The target was a cupin domain-containing protein from Bradyrhizobium, possibly a single domain of the full protein. Its binding site spanned several strands and their neighbouring loops, mixing nonpolar side chains and exposed backbone with charged groups.

Target sequence: MKMVLGIALASMLATAASAQDSPFRKELKRGDLTGTNMEIITSISELKPGDVSMRHIHHGDESYYFLEGGTIELPDGKQMPIPTGTVGLNVRDTPHGAYKVVGDKTIKLLTVHIVDKGKPLYDSPPK

Starting sequence of the 64-residue minibinder: MEITQDVLWKFQVIVDGAKPLPTREELRDFKRAAKRSRNGYLRQQAEWLAREIEADLKEQEARQ

Structure prediction before any mutation:
Amino acid sequence: MKMVLGIALASMLATAASAQDSPFRKELKRGDLTGTNMEIITSISELKPGDVSMRHIHHGDESYYFLEGGTIELPDGKQMPIPTGTVGLNVRDTPHGAYKVVGDKTIKLLTVHIVDKGKPLYDSPPK
Amino acid sequence: MEITQDVLWKFQVIVDGAKPLPTREELRDFKRAAKRSRNGYLRQQAEWLAREIEADLKEQEARQ
């Protein structure tokens, strides 16, 4: 039986499937969620005054903790303070994240996503 | 126009329903600006917003 060493070039076309990824997010760790076909992703996001977070969903749940709070403007123009230590949960397929950072403080948050493997982390809300 | 985060926010506000839909001319200008943008993130967000607004305009027009 002869072994043929063929070098496949198909891996050269891996797309940067970050079409909906955030420029504010720095991924710290990613791994398989044991016993599932999901993955768990830990990240830090930093948004400076004037930065805009766009409305999106995730294909799984997101838990977040504001390491450094600030003030945001909502789409209706209302401003909302976010205290340091604010926590929350975005449930699978729930639209969220539409705000503009205002004031003089950078917002910094820790996020943990538990999401379906093989799908983009950020996606457009369903229509 | 140039695609900036402020421009994206303006159109996000529209998609979220806090302001009226733009005219077809305004959408065309926004799409043209998105194609010219050299910032990959801003362009991708603008193109996504444009698709959402197109869908909303088609729905509105179909009801007339």

Every structure and binding outcome described here was predicted by computation, not measured.

At the start, the binder's first helix laid W9 against target V52, L74, P75 and A98 through K100. Binder L8, Q12, Q45 and L49, from the first and third helices, surrounded target M54. Binder D6, D16 and D56 paired with target K100, R55 and K127, respectively. Each step applied substitutions chosen by a script to the incumbent, the best design so far, and was judged against it.

The first step, Q45N, shortened a third-helix glutamine that rested on target M54. It was expected to help greatly, and the variant became the incumbent. N45 still touched M54, while binder Y41 and Q44 gained hydrogen bonds to the target backbone at V52 and Q20, respectively. Keeping the amide on a shorter stalk may have let the helix settle where its neighbours could make these bonds.

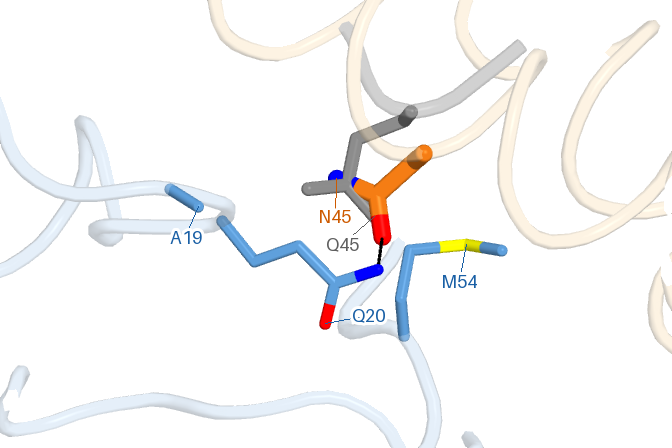
Q45N is shown with the old side chain in gray, the new one in orange and target A19, Q20 and M54 in blue. Here and below, any dashes link polar atoms that lie close in one sampled model; the description keeps to bonds found in a majority of the models.

Step two combined D16G, Y41W and L49Y. Binder D16 had paired with target R55 and touched P75, Y41 had lain against target S22 and P23 while bonding to the V52 backbone, and L49 had touched target M54. The set was expected to hurt badly and was dropped. No reliable pose emerged, so lost charge, a more flexible helix and added bulk all remained possible causes.

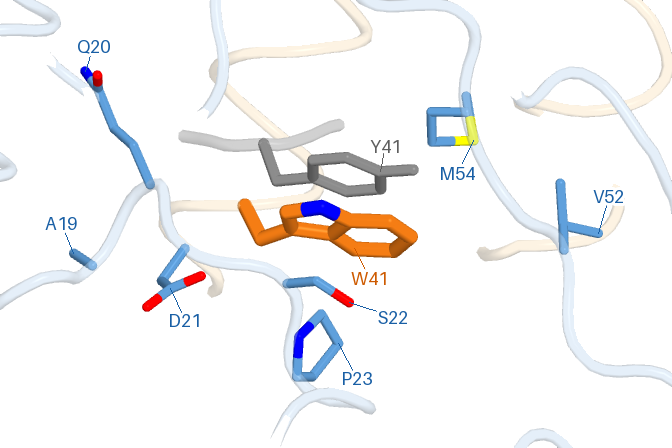
Y41W is shown near target S22, P23, V52 and M54.

Q12M and D16E came next, both in the first helix. Q12 had touched target M54 and A98 and bonded to the R55 backbone, while D16 held its salt bridge to that arginine. Expected to help, the pair was carried forward. M12 lay against target M54, R55 and A98, and E16 kept the contacts of the aspartate, although binder D6 lost its bridge to target K100. Better nonpolar packing or the longer reach of glutamate could explain the gain, but neither substitution was tried alone.

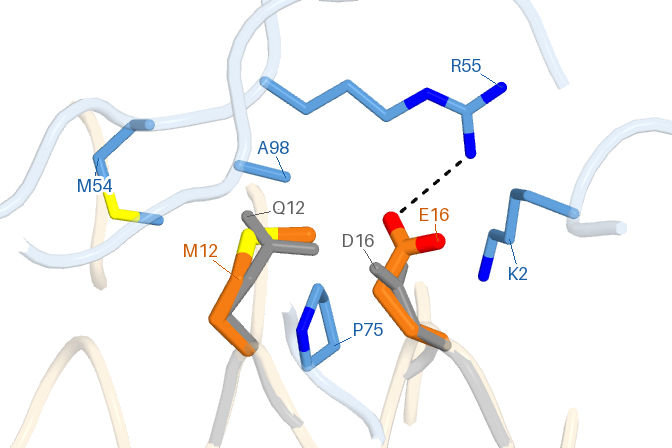
Q12M and D16E are shown with target M54, R55, P75 and A98, the old binder overlaid on the new pose.

In step four, V15D placed an acid where valine had made no consistent target contact. This was expected to hurt, and valine stayed. Yet D15 formed a salt bridge with target R55, and binder D6 regained target K100. The contacts did not explain the loss; repulsion from the adjacent E16, or the poor fit of aspartate to a helix, may have outweighed the new pairs.

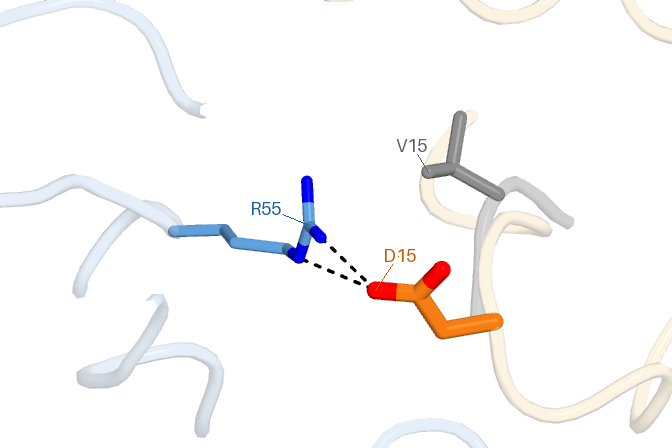
V15D is shown beside target R55, the old binder overlaid on the new pose.

Y41T then replaced the ring that lay on target P23 and bonded to the backbone of target V52. The substitution was expected to hurt severely and was discarded. T41 touched target P23 and F24, but the binder shifted, separating its Q5 from target V52 and its L8 from target M54. Threonine was probably too short to span the loop and strand as tyrosine had.

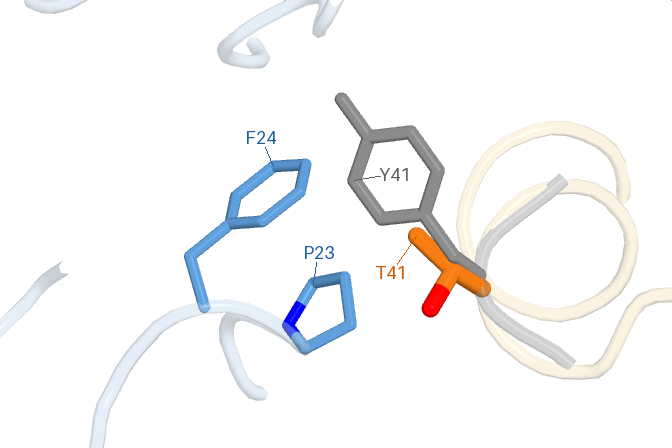
Y41T is shown with target P23 and F24, the old binder overlaid on the new pose.

Step six, E16R, reversed the charge of the residue that paired with target R55 and touched P75. The incumbent stood, as the reversal was expected to hurt greatly. R16 lay against both target residues, but now brought positive charge close to R55, most likely turning an attraction into a repulsion.

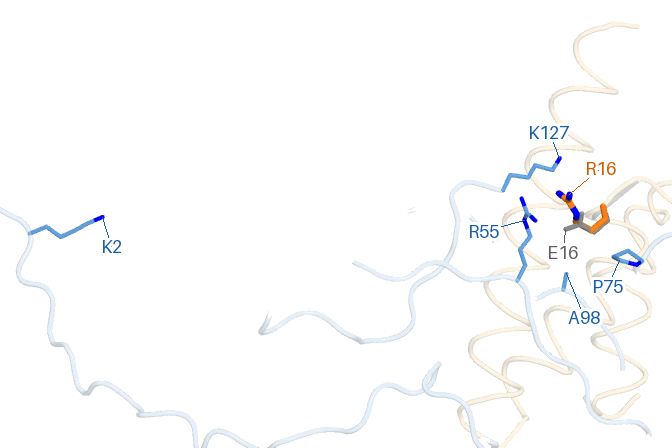
E16R is shown near target R55, P75 and A98.

N45S trimmed the binder asparagine that sat against target M54. It was expected to hurt substantially and was not kept. Serine still touched M54, so the contacts offered no clear explanation. With glutamine also faring much worse than asparagine, the position seemed to need a particular length and polar geometry.

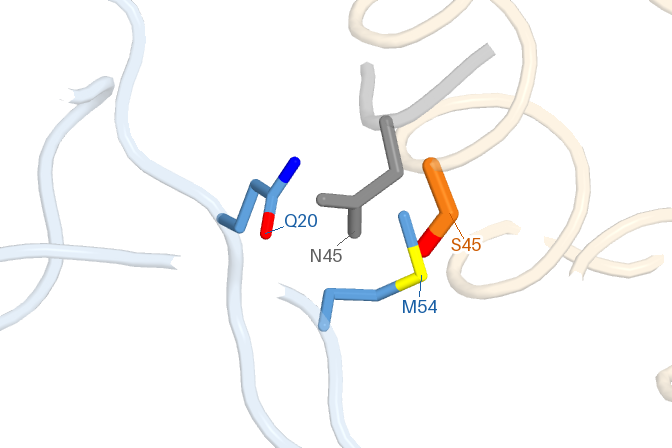
N45S is shown with target Q20 and M54.

Step eight joined E16Q, A18G and Y41G. E16 had paired with target R55, the loop residue A18 had grazed target P75 and D76, and Y41 had linked target P23 to the V52 backbone. Together they were expected to hurt badly, and none was retained. The binder could not be placed with confidence. Loss of the tyrosine was a plausible cause, given Y41T, but could not be separated from the other changes.

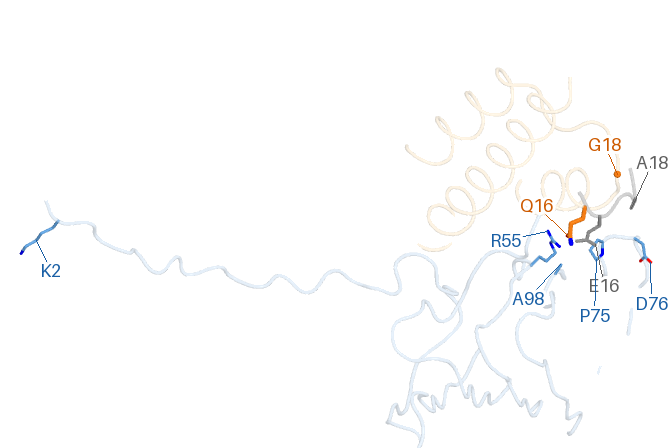
E16Q and A18G are shown near target R55, P75 and D76.

In the third helix, E52A removed a binder glutamate that formed a salt bridge with target K127. Little difference was expected, and the incumbent remained. Alanine still touched K127, and binder W48 gained a hydrogen bond to the backbone of target P125. Either that bond compensated, or the bridge had been worth little, as is common for ion pairs exposed to water.

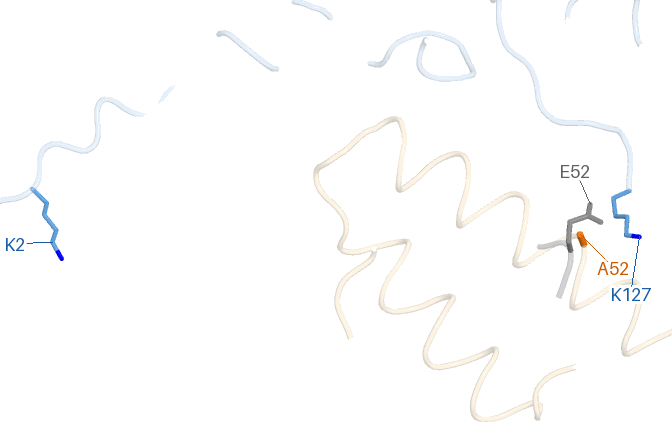
E52A is shown with target K2 and K127.

Step ten, N39D, added a charge to a binder loop position with no regular target partner. It was expected neither to help nor to hurt appreciably, and was left behind. Aspartate found no steady partner either, which probably explained the indifference.

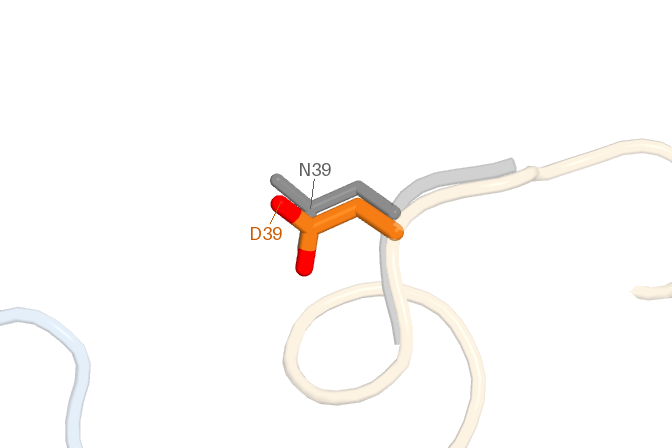
N39D is shown with no target residue close enough to be drawn.

V13A, Y41H and N45Q followed together. V13 had touched target P75, Y41 had engaged target P23 and V52, and N45 had rested on target M54. The combination was expected to hurt greatly and was rejected, with no dependable pose to inspect. It undid the favourable first step and replaced the tyrosine with a shorter ring, so more than one cause was likely.

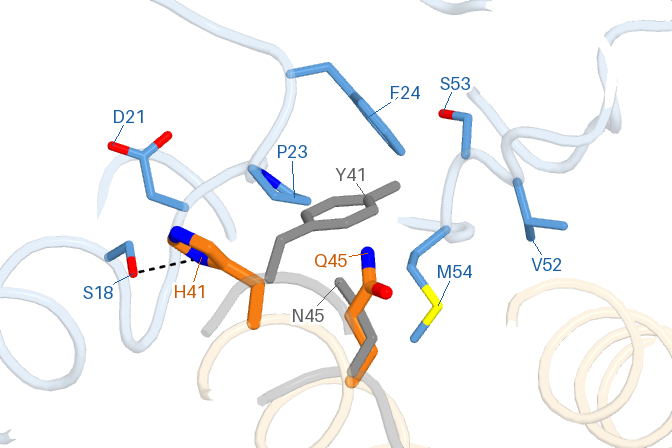
Y41H and N45Q are shown near target P23, F24, V52 and M54.

Step twelve paired V13A, at the contact with target P75, with N39D, which lay away from the target. Binding was expected to stay about the same, so the incumbent held. A13 only brushed P75, but binder A18 reached target D76, Y41 reached target F24, and D6 paired with target K100. The valine thus appeared dispensable, and an unlikely cause of the preceding loss.

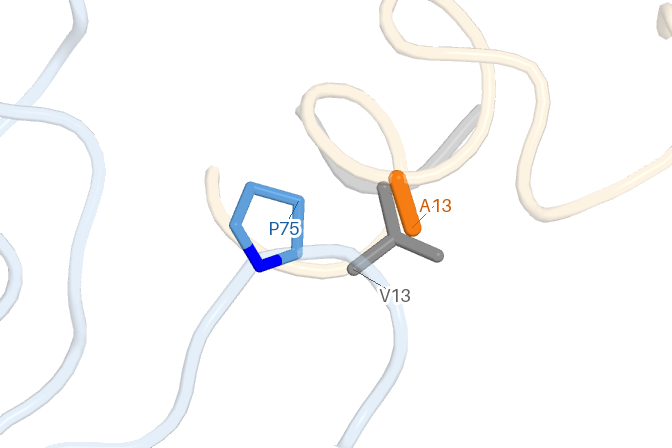
V13A is shown beside target P75.

Y41R put a long, flexible cation in place of the ring that joined target P23 to the V52 backbone. Tyrosine was retained, because arginine was expected to hurt severely. R41 touched target P23 and bonded to its backbone, but the binder moved, parting L8 from target M54 and W48 from target P125. As with threonine, contact with the loop apparently could not replace a rigid link to the strand.

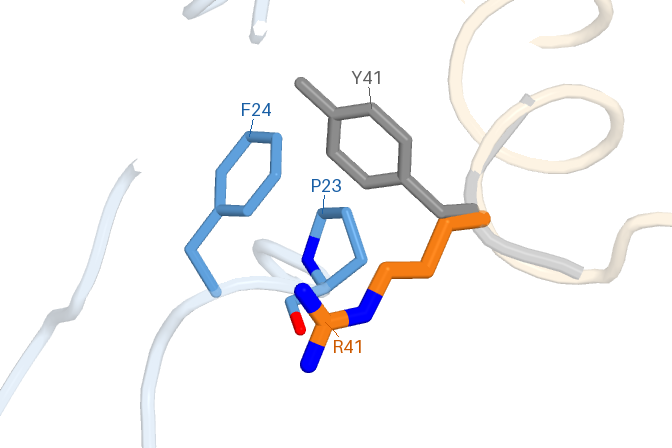
Y41R is shown with target P23 and F24, the old binder overlaid on the new pose.

Step fourteen brought together V13A, E25A and E52Q. V13 had touched target P75, E25 in the second helix had no lasting target contact, and E52 had paired with target K127. This set was expected to help, and it became the incumbent. A13 only skimmed target P75, as Q52 did target P126 and K127. Binder M12 exchanged target R55 and A98 for P75, perhaps using room left by the valine, while A18 met target D76 and D6 regained target K100. No single substitution could be credited, particularly as earlier variants carrying V13A or E52A had shown no gain.

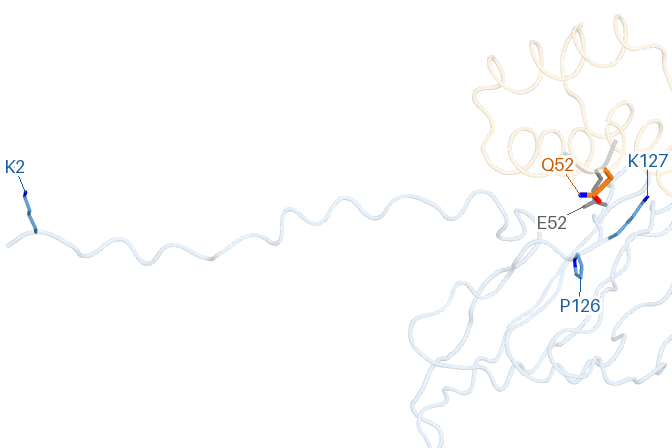
E52Q is shown with target K2, P126 and K127.

A18K, N45K and Q52F enlarged three side chains. A18 had rested on target D76, N45 on target M54, and Q52 lightly on target P126 and K127. The trio was expected to hurt greatly and was set aside. The new residues touched target D76, M54 and K127, respectively, but binder Y41 lost target F24 and its bond to the V52 backbone. Since that bond had arrived with N45, the lysine there was the leading suspect, though not an isolated one.

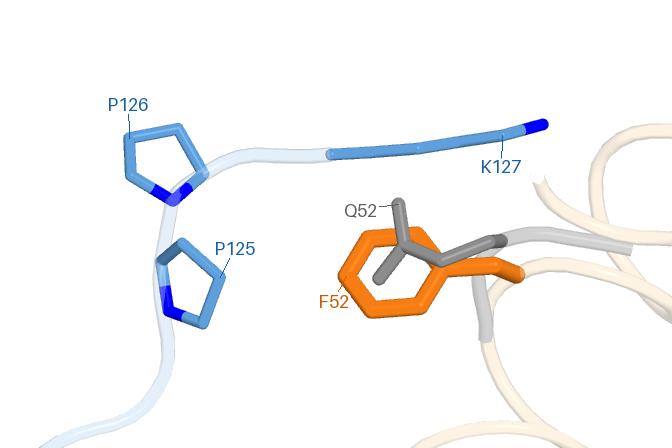
Q52F is shown with target P125, P126 and K127.

Step sixteen combined Q5E and Q52A. Binder Q5 had hydrogen-bonded to target D51 and the V52 backbone, whereas binder Q52 had only grazed the target's tail. The pair was expected to hurt and was not adopted. E5 kept the backbone bond but set its negative charge beside target D51, and A52 touched target K127. Alanine had been tolerated at binder position 52 before, so exchanging a hydrogen-bond donor for a repelling acid seemed the likelier cause.

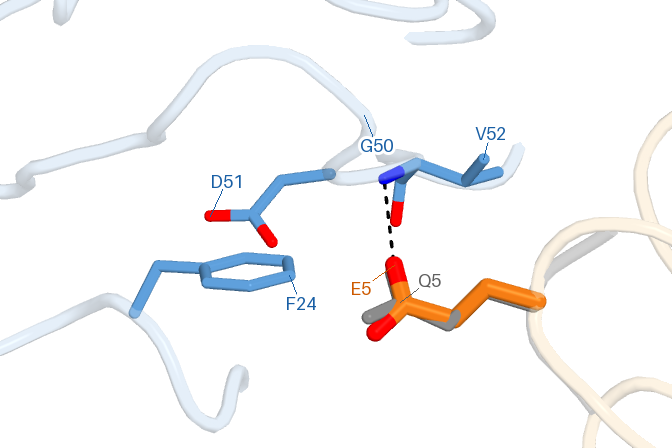
Q5E is shown near target G50, D51 and V52.

Y41D and N45S altered residues one helical turn apart. Y41 had lain on target P23 and F24 and bonded to the target backbone at V52 and M54, while N45 had touched target M54. They were expected to hurt badly, leaving the incumbent in place. No trustworthy pose was found, in keeping with the earlier costs of replacing either residue alone.

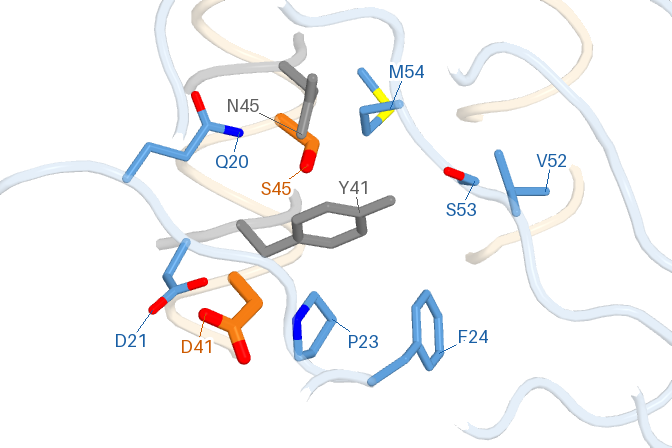
Y41D and N45S are shown near target P23, F24, V52 and M54.

The best design was therefore that of step fourteen, carrying Q12M, V13A, D16E, E25A, Q45N and E52Q. Its interface was modelled with confidence, and it was predicted to bind far better than the starting design.

Final sequence: MEITQDVLWKFMAIVEGAKPLPTRAELRDFKRAAKRSRNGYLRQNAEWLARQIEADLKEQEARQ

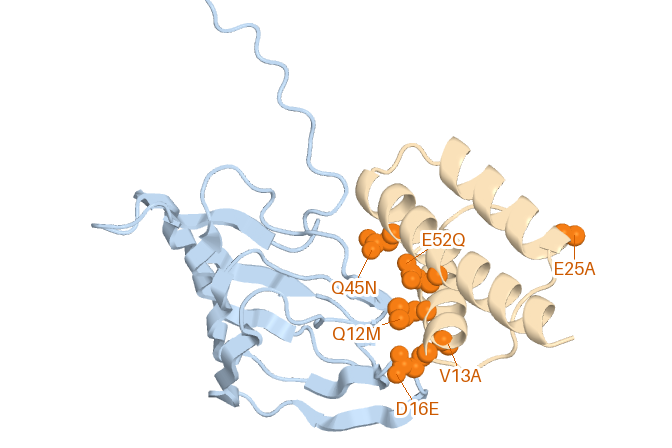
The final complex is shown with the target in pale blue, the binder in pale orange and side chains that differ from the start as orange spheres.

The predictions favoured, above all, tyrosine at binder position 41, with its ring on target P23 and F24 and its hydrogen bonds to the target backbone, supported by asparagine at position 45. They also favoured an acid at binder position 16 facing target R55 and, less certainly, a neutral amide at position 5 beside target D51. Nonpolar L8, M12 and L49 enclosed target M54, while W9 and W48 covered the regions around target P75 and P125, although neither tryptophan was varied. Binder positions 13, 39 and 52 tolerated change. The substitutions to avoid were those that replaced Y41 or N45, set like charges against target R55 or D51, or added a second acid at binder position 15.